# Designing an antibody Fv against a RelE/ParE family toxin

The target was a type II toxin-antitoxin system RelE/ParE family toxin from Enterobacterales: MTQILWTGRAVKDLRKLPADDQKAVREKVNAMQLYPDISSLDIKKLTDQDGQYRLRVKSYRVLFVFVNGEPLIVEIQRILRRSSSTY

The starting antibody Fv was: VH: QVQLQQSGPRLVRPSQTLSLTCAISGDSVSSSSSAWSWIRQSPSRGLEWLGRTYYLIRWRDDYAVSVKSRITVNPDTSRNQFTLQLNSVTPEDTALYYCARGEIFYKVPGPPAEYWGQGTLVTVSS VL: QSALTQPASVSGSPGQSITISCTGTSSLFSDDSLVSWYQQHPDKAPKVLLYEDSQRASGVSSRFSGSKSGNTASLTISGLQAEDQADYHCSSHLSSGRTVFGGGTKLTVL

The site combined a strand from Gln3 to Trp6, helical residues including Val11, Lys12, Leu14, Arg15 and Arg26, and a stretch bearing Glu70, Pro71 and Glu75. It offered backbone hydrogen-bonding groups, hydrophobic side chains and both kinds of charge.

All structures and binding outcomes here were computed, not measured. Numbering runs sequentially along each chain rather than by an antibody scheme. Binder residues are marked heavy or light, and all others belong to the target. The parent is the best design at each point.

## Design 1: heavy Ser33Arg, Val108Pro and Pro109Arg

These changes fell in CDR-H1 and CDR-H3. The starting Fv could not be placed reliably on the target, so the old contacts were unknown. The mutant was classified as affinity-reducing in the prediction. It could not be placed either, leaving the result unexplained, and the parent was kept.

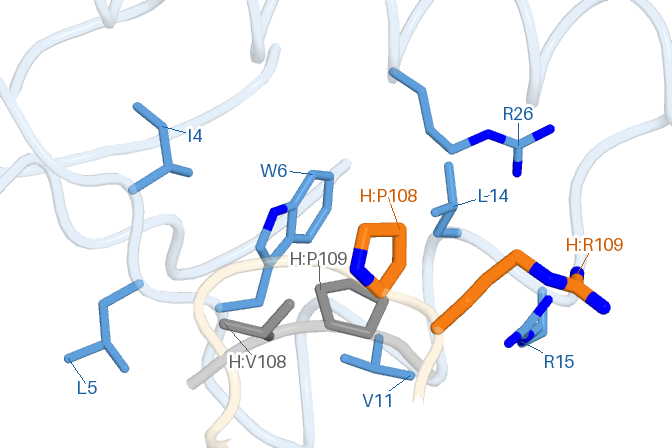
Heavy Pro109Arg and Val108Pro near Trp6, Val11 and Arg26, with old side chains gray, new ones orange and target residues blue. Each close-up shows one of several predicted models, with close polar atoms joined by dashes; some don't hold up in repeat predictions, and the text doesn't count them.

## Design 2: heavy Ile57Trp and Tyr106Met

The old residues, in CDR-H2 and CDR-H3, likewise had no assignable contacts. The pair strengthened predicted binding and became the parent. A credible pose emerged, with heavy Trp57 against Gln3, Glu70 and Pro71, and heavy Met106 against Gly8. The broad indole may have helped seat the antibody, although neither change was tested alone.

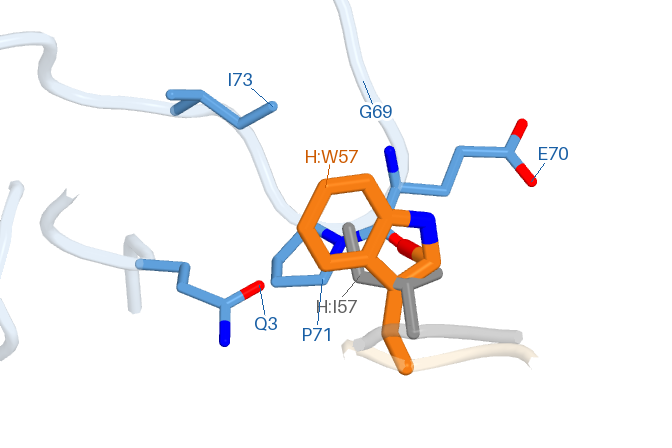
Heavy Ile57Trp near Gln3, Glu70 and Pro71, with the old binder overlaid on the new pose.

## Design 3: heavy Leu56Asn and light Ser33Leu

Heavy Leu56 in CDR-H2 rested on Gln3, and the backbone of light Ser33 in CDR-L1 hydrogen-bonded to Lys12. The variant showed poorer predicted binding and was dropped. Its placement became uncertain, perhaps because asparagine packed less well or the new leucine disturbed its loop.

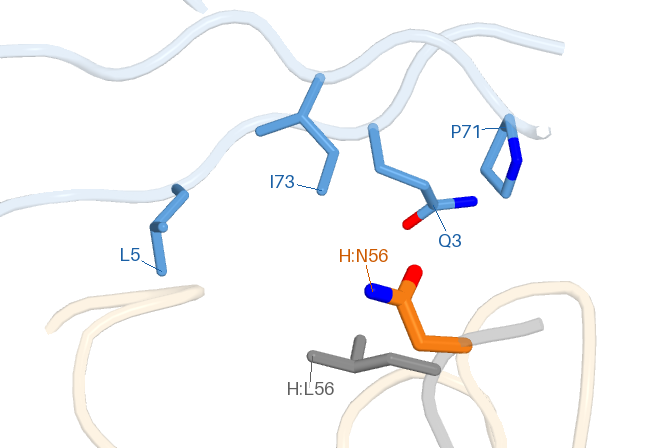
Heavy Leu56Asn near Gln3, Leu5 and Pro71.

## Design 4: heavy Leu56Tyr and Lys107Met

Heavy Leu56 touched Gln3, while heavy Lys107 in CDR-H3 lay against Leu5. The computed classification was affinity-enhancing, and both changes were carried forward. Heavy Tyr56 kept the Gln3 contact and hydrogen-bonded to Gln33 and the Ile4 backbone. Heavy Met107 met Gln3, and heavy Met106 gained a backbone-to-backbone hydrogen bond with Trp6. Better engagement of the target's strand probably explained the joint gain.

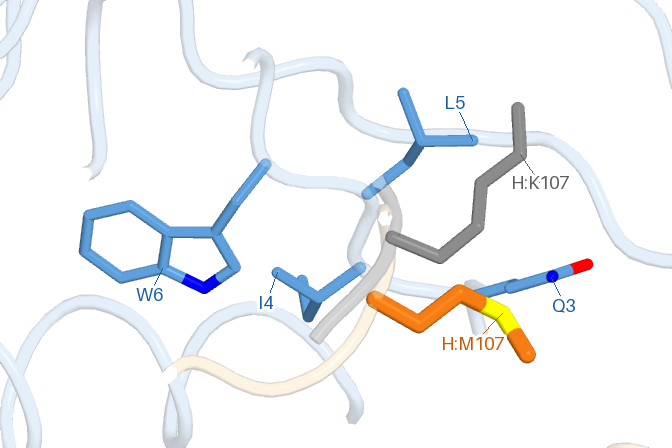
Heavy Lys107Met beside Gln3, Ile4, Leu5 and Trp6.

## Design 5: light Leu34Asn and Gln55Tyr

Light Leu34 in CDR-L1 covered Gly8, Val11 and Lys12, and light Gln55 in CDR-L2 leaned on Arg15. The changes greatly weakened predicted binding and were discarded. No dependable pose remained. Lost hydrophobic packing on the helix or excess bulk beside Arg15 could have been responsible.

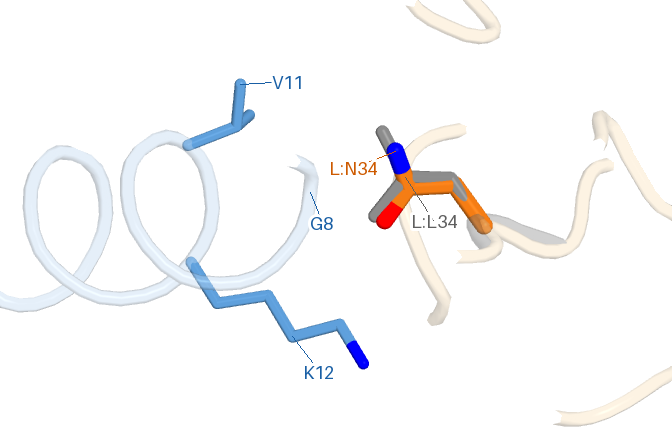
Light Leu34Asn overlaid on the parent's pose near Gly8, Val11 and Lys12.

## Design 6: heavy Pro109Val and light Asp32Tyr

Heavy Pro109 sat among Trp6, Val11, Leu14 and Arg26, its backbone hydrogen-bonding to Arg26. Light Asp32 in CDR-L1 hydrogen-bonded to the Arg9 backbone. The variant showed much poorer modelled binding, so the parent stayed. Its position was unresolved, possibly reflecting a reshaped CDR-H3 or loss of the aspartate's bond.

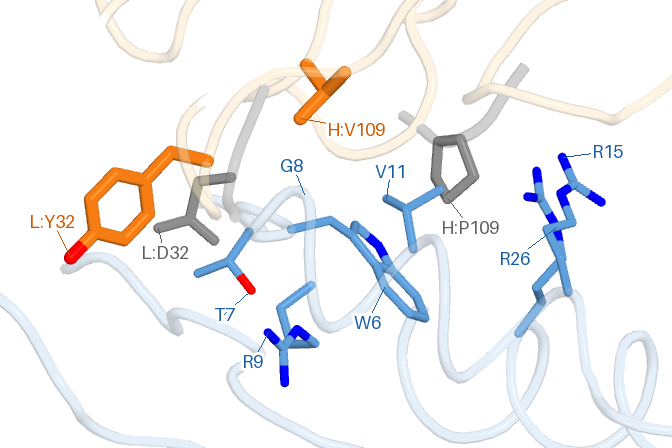
Light Asp32Tyr and heavy Pro109Val overlaid on the parent's pose near Trp6, Arg9 and Arg26.

## Design 7: heavy Arg58Lys, light Asp31Leu and light Asp53Glu

Heavy Arg58 grazed Glu70. Light Asp31 formed a salt bridge with Arg9, as light Asp53 did with Lys12. The mutant was predicted to be roughly affinity-neutral and was not adopted. Heavy Lys58 made no lasting contact, and heavy Trp57 lost Gln3. Light Leu31 gave up the salt bridge but kept the Arg9 packing and a backbone hydrogen bond to Lys12. Light Glu53 preserved its bridge and added packing on Lys12, so gains and losses may have cancelled.

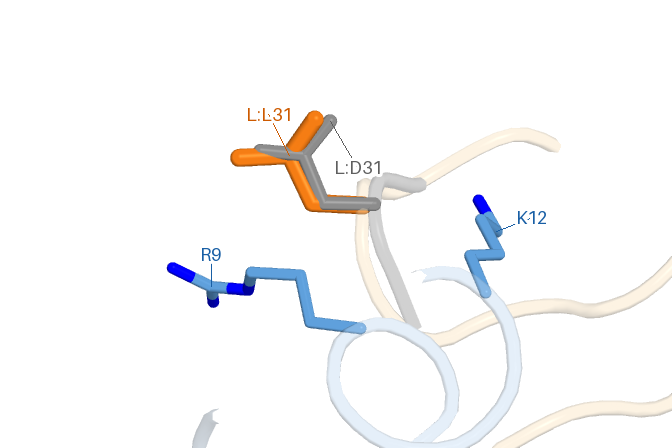
Light Asp31Leu beside Arg9 and Lys12.

## Design 8: light Ser95Arg

Light Ser95 in CDR-L3 had no consistent target contact. Ser95Arg strengthened predicted binding and entered the parent. The longer, positive side chain formed a salt bridge with Glu75. Its reach apparently outweighed the loss of heavy Met107's Gln3 contact and of hydrogen bonds from light Asp31 and Asp32.

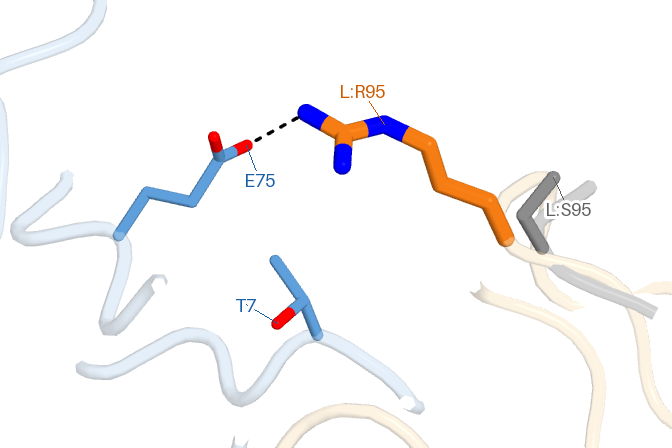
Light Ser95Arg near Thr7 and Glu75.

## Design 9: heavy Tyr56Val and light Leu34Ile

Heavy Tyr56 engaged Gln3 and the Ile4 backbone, and light Leu34 still covered Gly8, Val11 and Lys12. The variant showed poorer computed binding and was set aside. Heavy Val56 only brushed Gln3, and light Ile34 only brushed Gly8. Heavy Pro109 lost Val11, though heavy Met107 regained Gln3. The beta-branched replacements seemed to fit these surfaces less closely.

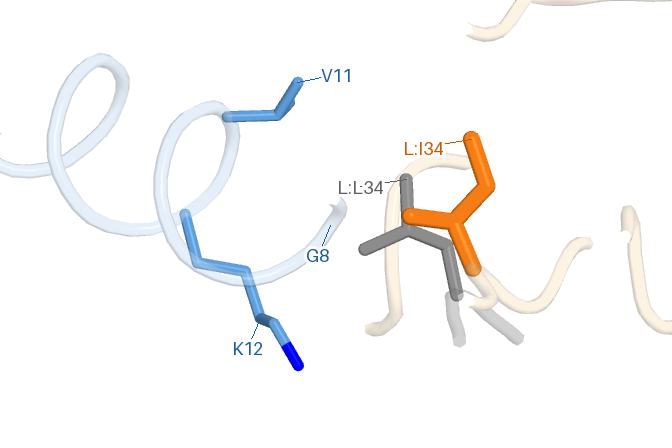
Light Leu34Ile near Gly8, Val11 and Lys12.

## Design 10: heavy Pro109Asn and light Asp32Lys

Heavy Pro109 occupied the patch around Trp6 and Val11, while light Asp32 skimmed Thr7, Gly8 and Arg9. The predicted classification was strongly affinity-reducing, and the parent stood. The mutant had no trustworthy pose. A polar amide on a largely hydrophobic patch and a positive charge near Arg9 were both plausible causes.

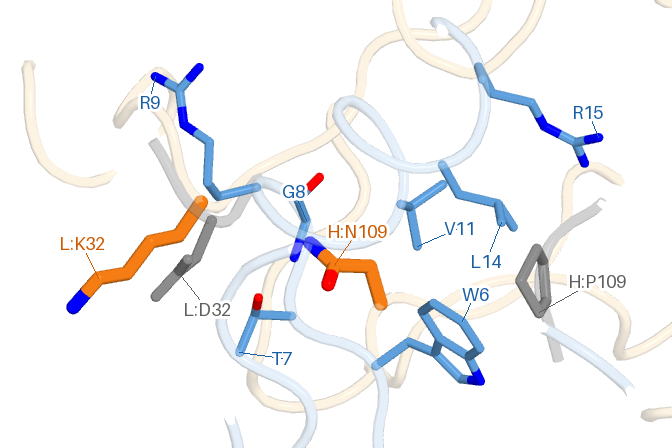
Heavy Pro109Asn and light Asp32Lys overlaid on the parent's pose near Trp6, Arg9 and Val11.

## Design 11: heavy Tyr56Thr and light Asp32Asn

Heavy Tyr56 held Gln3 and the Ile4 backbone, and light Asp32 lay loosely along Thr7 to Arg9. The pair weakened modelled binding and was not kept. Heavy Thr56 lost steady contact, although light Asn32 settled against Thr7, heavy Met107 against Gln3 and light Asp53 against Lys12. These additions apparently could not replace the tyrosine's interactions.

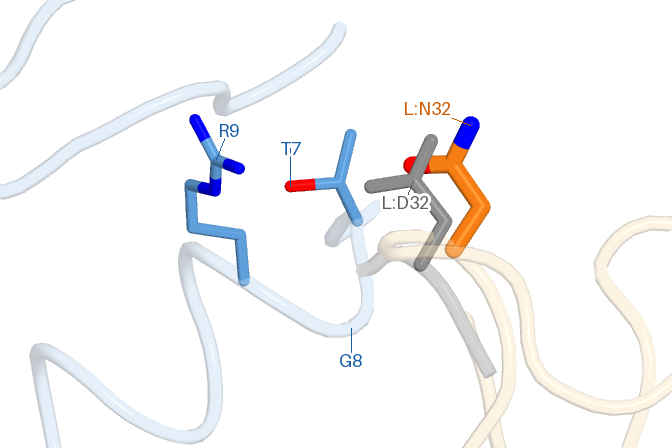
Light Asp32Asn beside Thr7, Gly8 and Arg9.

## Design 12: heavy Met106Tyr, heavy Pro109Phe and light Leu28Asp

Heavy Met106 touched Thr7 and paired with the Trp6 backbone. Heavy Pro109 contacted Trp6, Val11, Leu14 and Arg26, while light Leu28 had no stable partner. The variant showed better predicted binding and became the parent. Heavy Tyr106 kept the same contacts, light Asp28 remained unengaged, and heavy Phe109 added Arg15 to proline's partners. Elsewhere, light Asp31 regained its Lys12 bond, light Asp32 met Thr7, and heavy Tyr56 lost its Ile4 bond. The phenyl ring may have filled the patch better, but its share was not isolated.

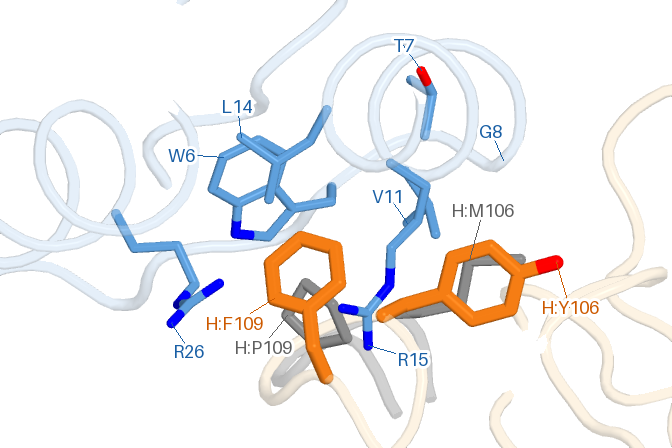
Heavy Pro109Phe and Met106Tyr near Trp6, Thr7, Val11 and Arg15.

## Design 13: light Gln55Trp

Light Gln55 rested against Arg15. This single change was classified as strongly affinity-reducing in the prediction and was rejected. The complex could no longer be modelled reliably. As with tyrosine in design 5, a bulky ring may have fitted poorly where a flexible amide had served.

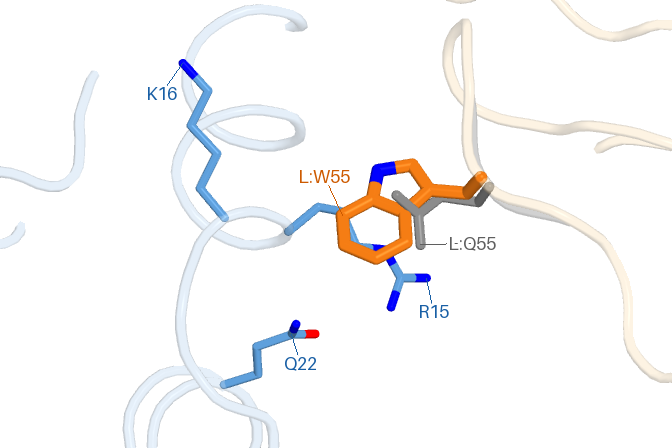
Light Gln55Trp overlaid on the parent's pose near Arg15, Lys16 and Gln22.

## Design 14: heavy Tyr56Phe, heavy Trp57Ser and light Tyr51Phe

Heavy Tyr56 touched Gln3 and hydrogen-bonded to Gln33 and the Thr2 backbone. Heavy Trp57 lay on Met1 and Pro71, and light Tyr51, in the framework, grazed Arg15. The changes greatly weakened predicted binding and were dropped. No clear pose survived. Losing the heavy Tyr56 hydroxyl, the indole or both probably loosened CDR-H2.

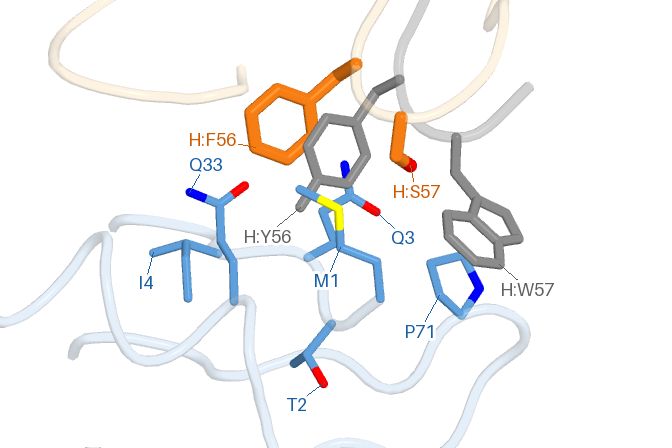
Heavy Tyr56Phe and Trp57Ser near Met1, Thr2, Gln3, Gln33 and Pro71.

## Design 15: heavy Phe105Pro and Met107Lys

In CDR-H3, heavy Phe105 made no persistent contact, and heavy Met107 touched Gln3 and Leu5. The variant showed better computed binding and was kept. Heavy Pro105 stayed unengaged, and heavy Lys107 touched only Leu5. Heavy Tyr56 recovered its Ile4 bond, heavy Trp57 gained Thr2, and light Asp32 lost Thr7. Light Arg95 exchanged its Glu75 bridge for packing on Leu5, suggesting that the bridge was dispensable. Contacts at the changed positions did not explain the gain, though proline may have stiffened the loop.

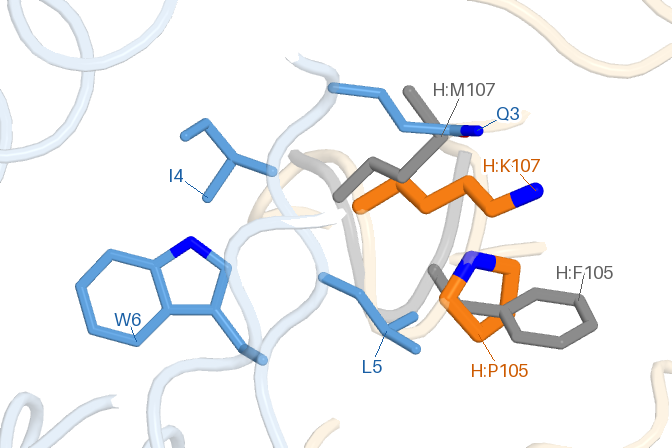
Heavy Met107Lys and Phe105Pro beside Gln3, Leu5 and Trp6.

## The resulting Fv

Design 15 was the best overall, with a confidently modelled interface and far better predicted binding than the start: VH: QVQLQQSGPRLVRPSQTLSLTCAISGDSVSSSSSAWSWIRQSPSRGLEWLGRTYYYWRWRDDYAVSVKSRITVNPDTSRNQFTLQLNSVTPEDTALYYCARGEIPYKVFGPPAEYWGQGTLVTVSS VL: QSALTQPASVSGSPGQSITISCTGTSSDFSDDSLVSWYQQHPDKAPKVLLYEDSQRASGVSSRFSGSKSGNTASLTISGLQAEDQADYHCSSHLRSGRTVFGGGTKLTVL

It carried heavy Leu56Tyr, Ile57Trp, Phe105Pro and Pro109Phe, plus light Leu28Asp and Ser95Arg. Heavy Tyr106 and Lys107 had returned to their starting identities.

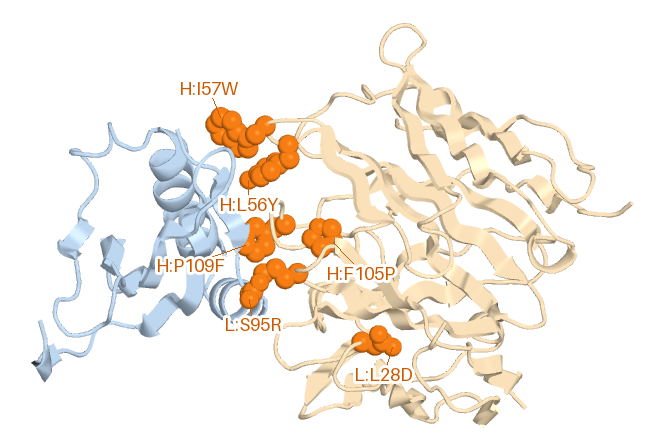
The whole final complex, with the target pale blue, the binder pale orange and side chains that differ from the start as orange spheres.

## What this target wants from a binder

On the heavy chain, the predictions favored aromatic side chains: Tyr56 to pack on Gln3 and hydrogen-bond nearby, Trp57 to cover the target's N-terminus and Pro71, and Phe109 to fill the patch around Trp6, Val11 and Leu14. Heavy position 106 paired with the Trp6 backbone as either methionine or tyrosine.

On the light chain, they favored Leu34 against Val11, acidic residues at 52 and 53 facing the target's Arg15 and Lys12, and glutamine at 55. A long arginine at light 95 reached Leu5 and Thr7 in the final model.

The predictions disfavored aromatic bulk at light 55, smaller residues at heavy 56 and 57, and asparagine or isoleucine at light 34. Valine or asparagine at heavy 109 fared much worse when paired with replacement of light Asp32. Only light Ser95Arg and light Gln55Trp were tested alone, so the other preferences remain inferences from combined changes and modelled contacts.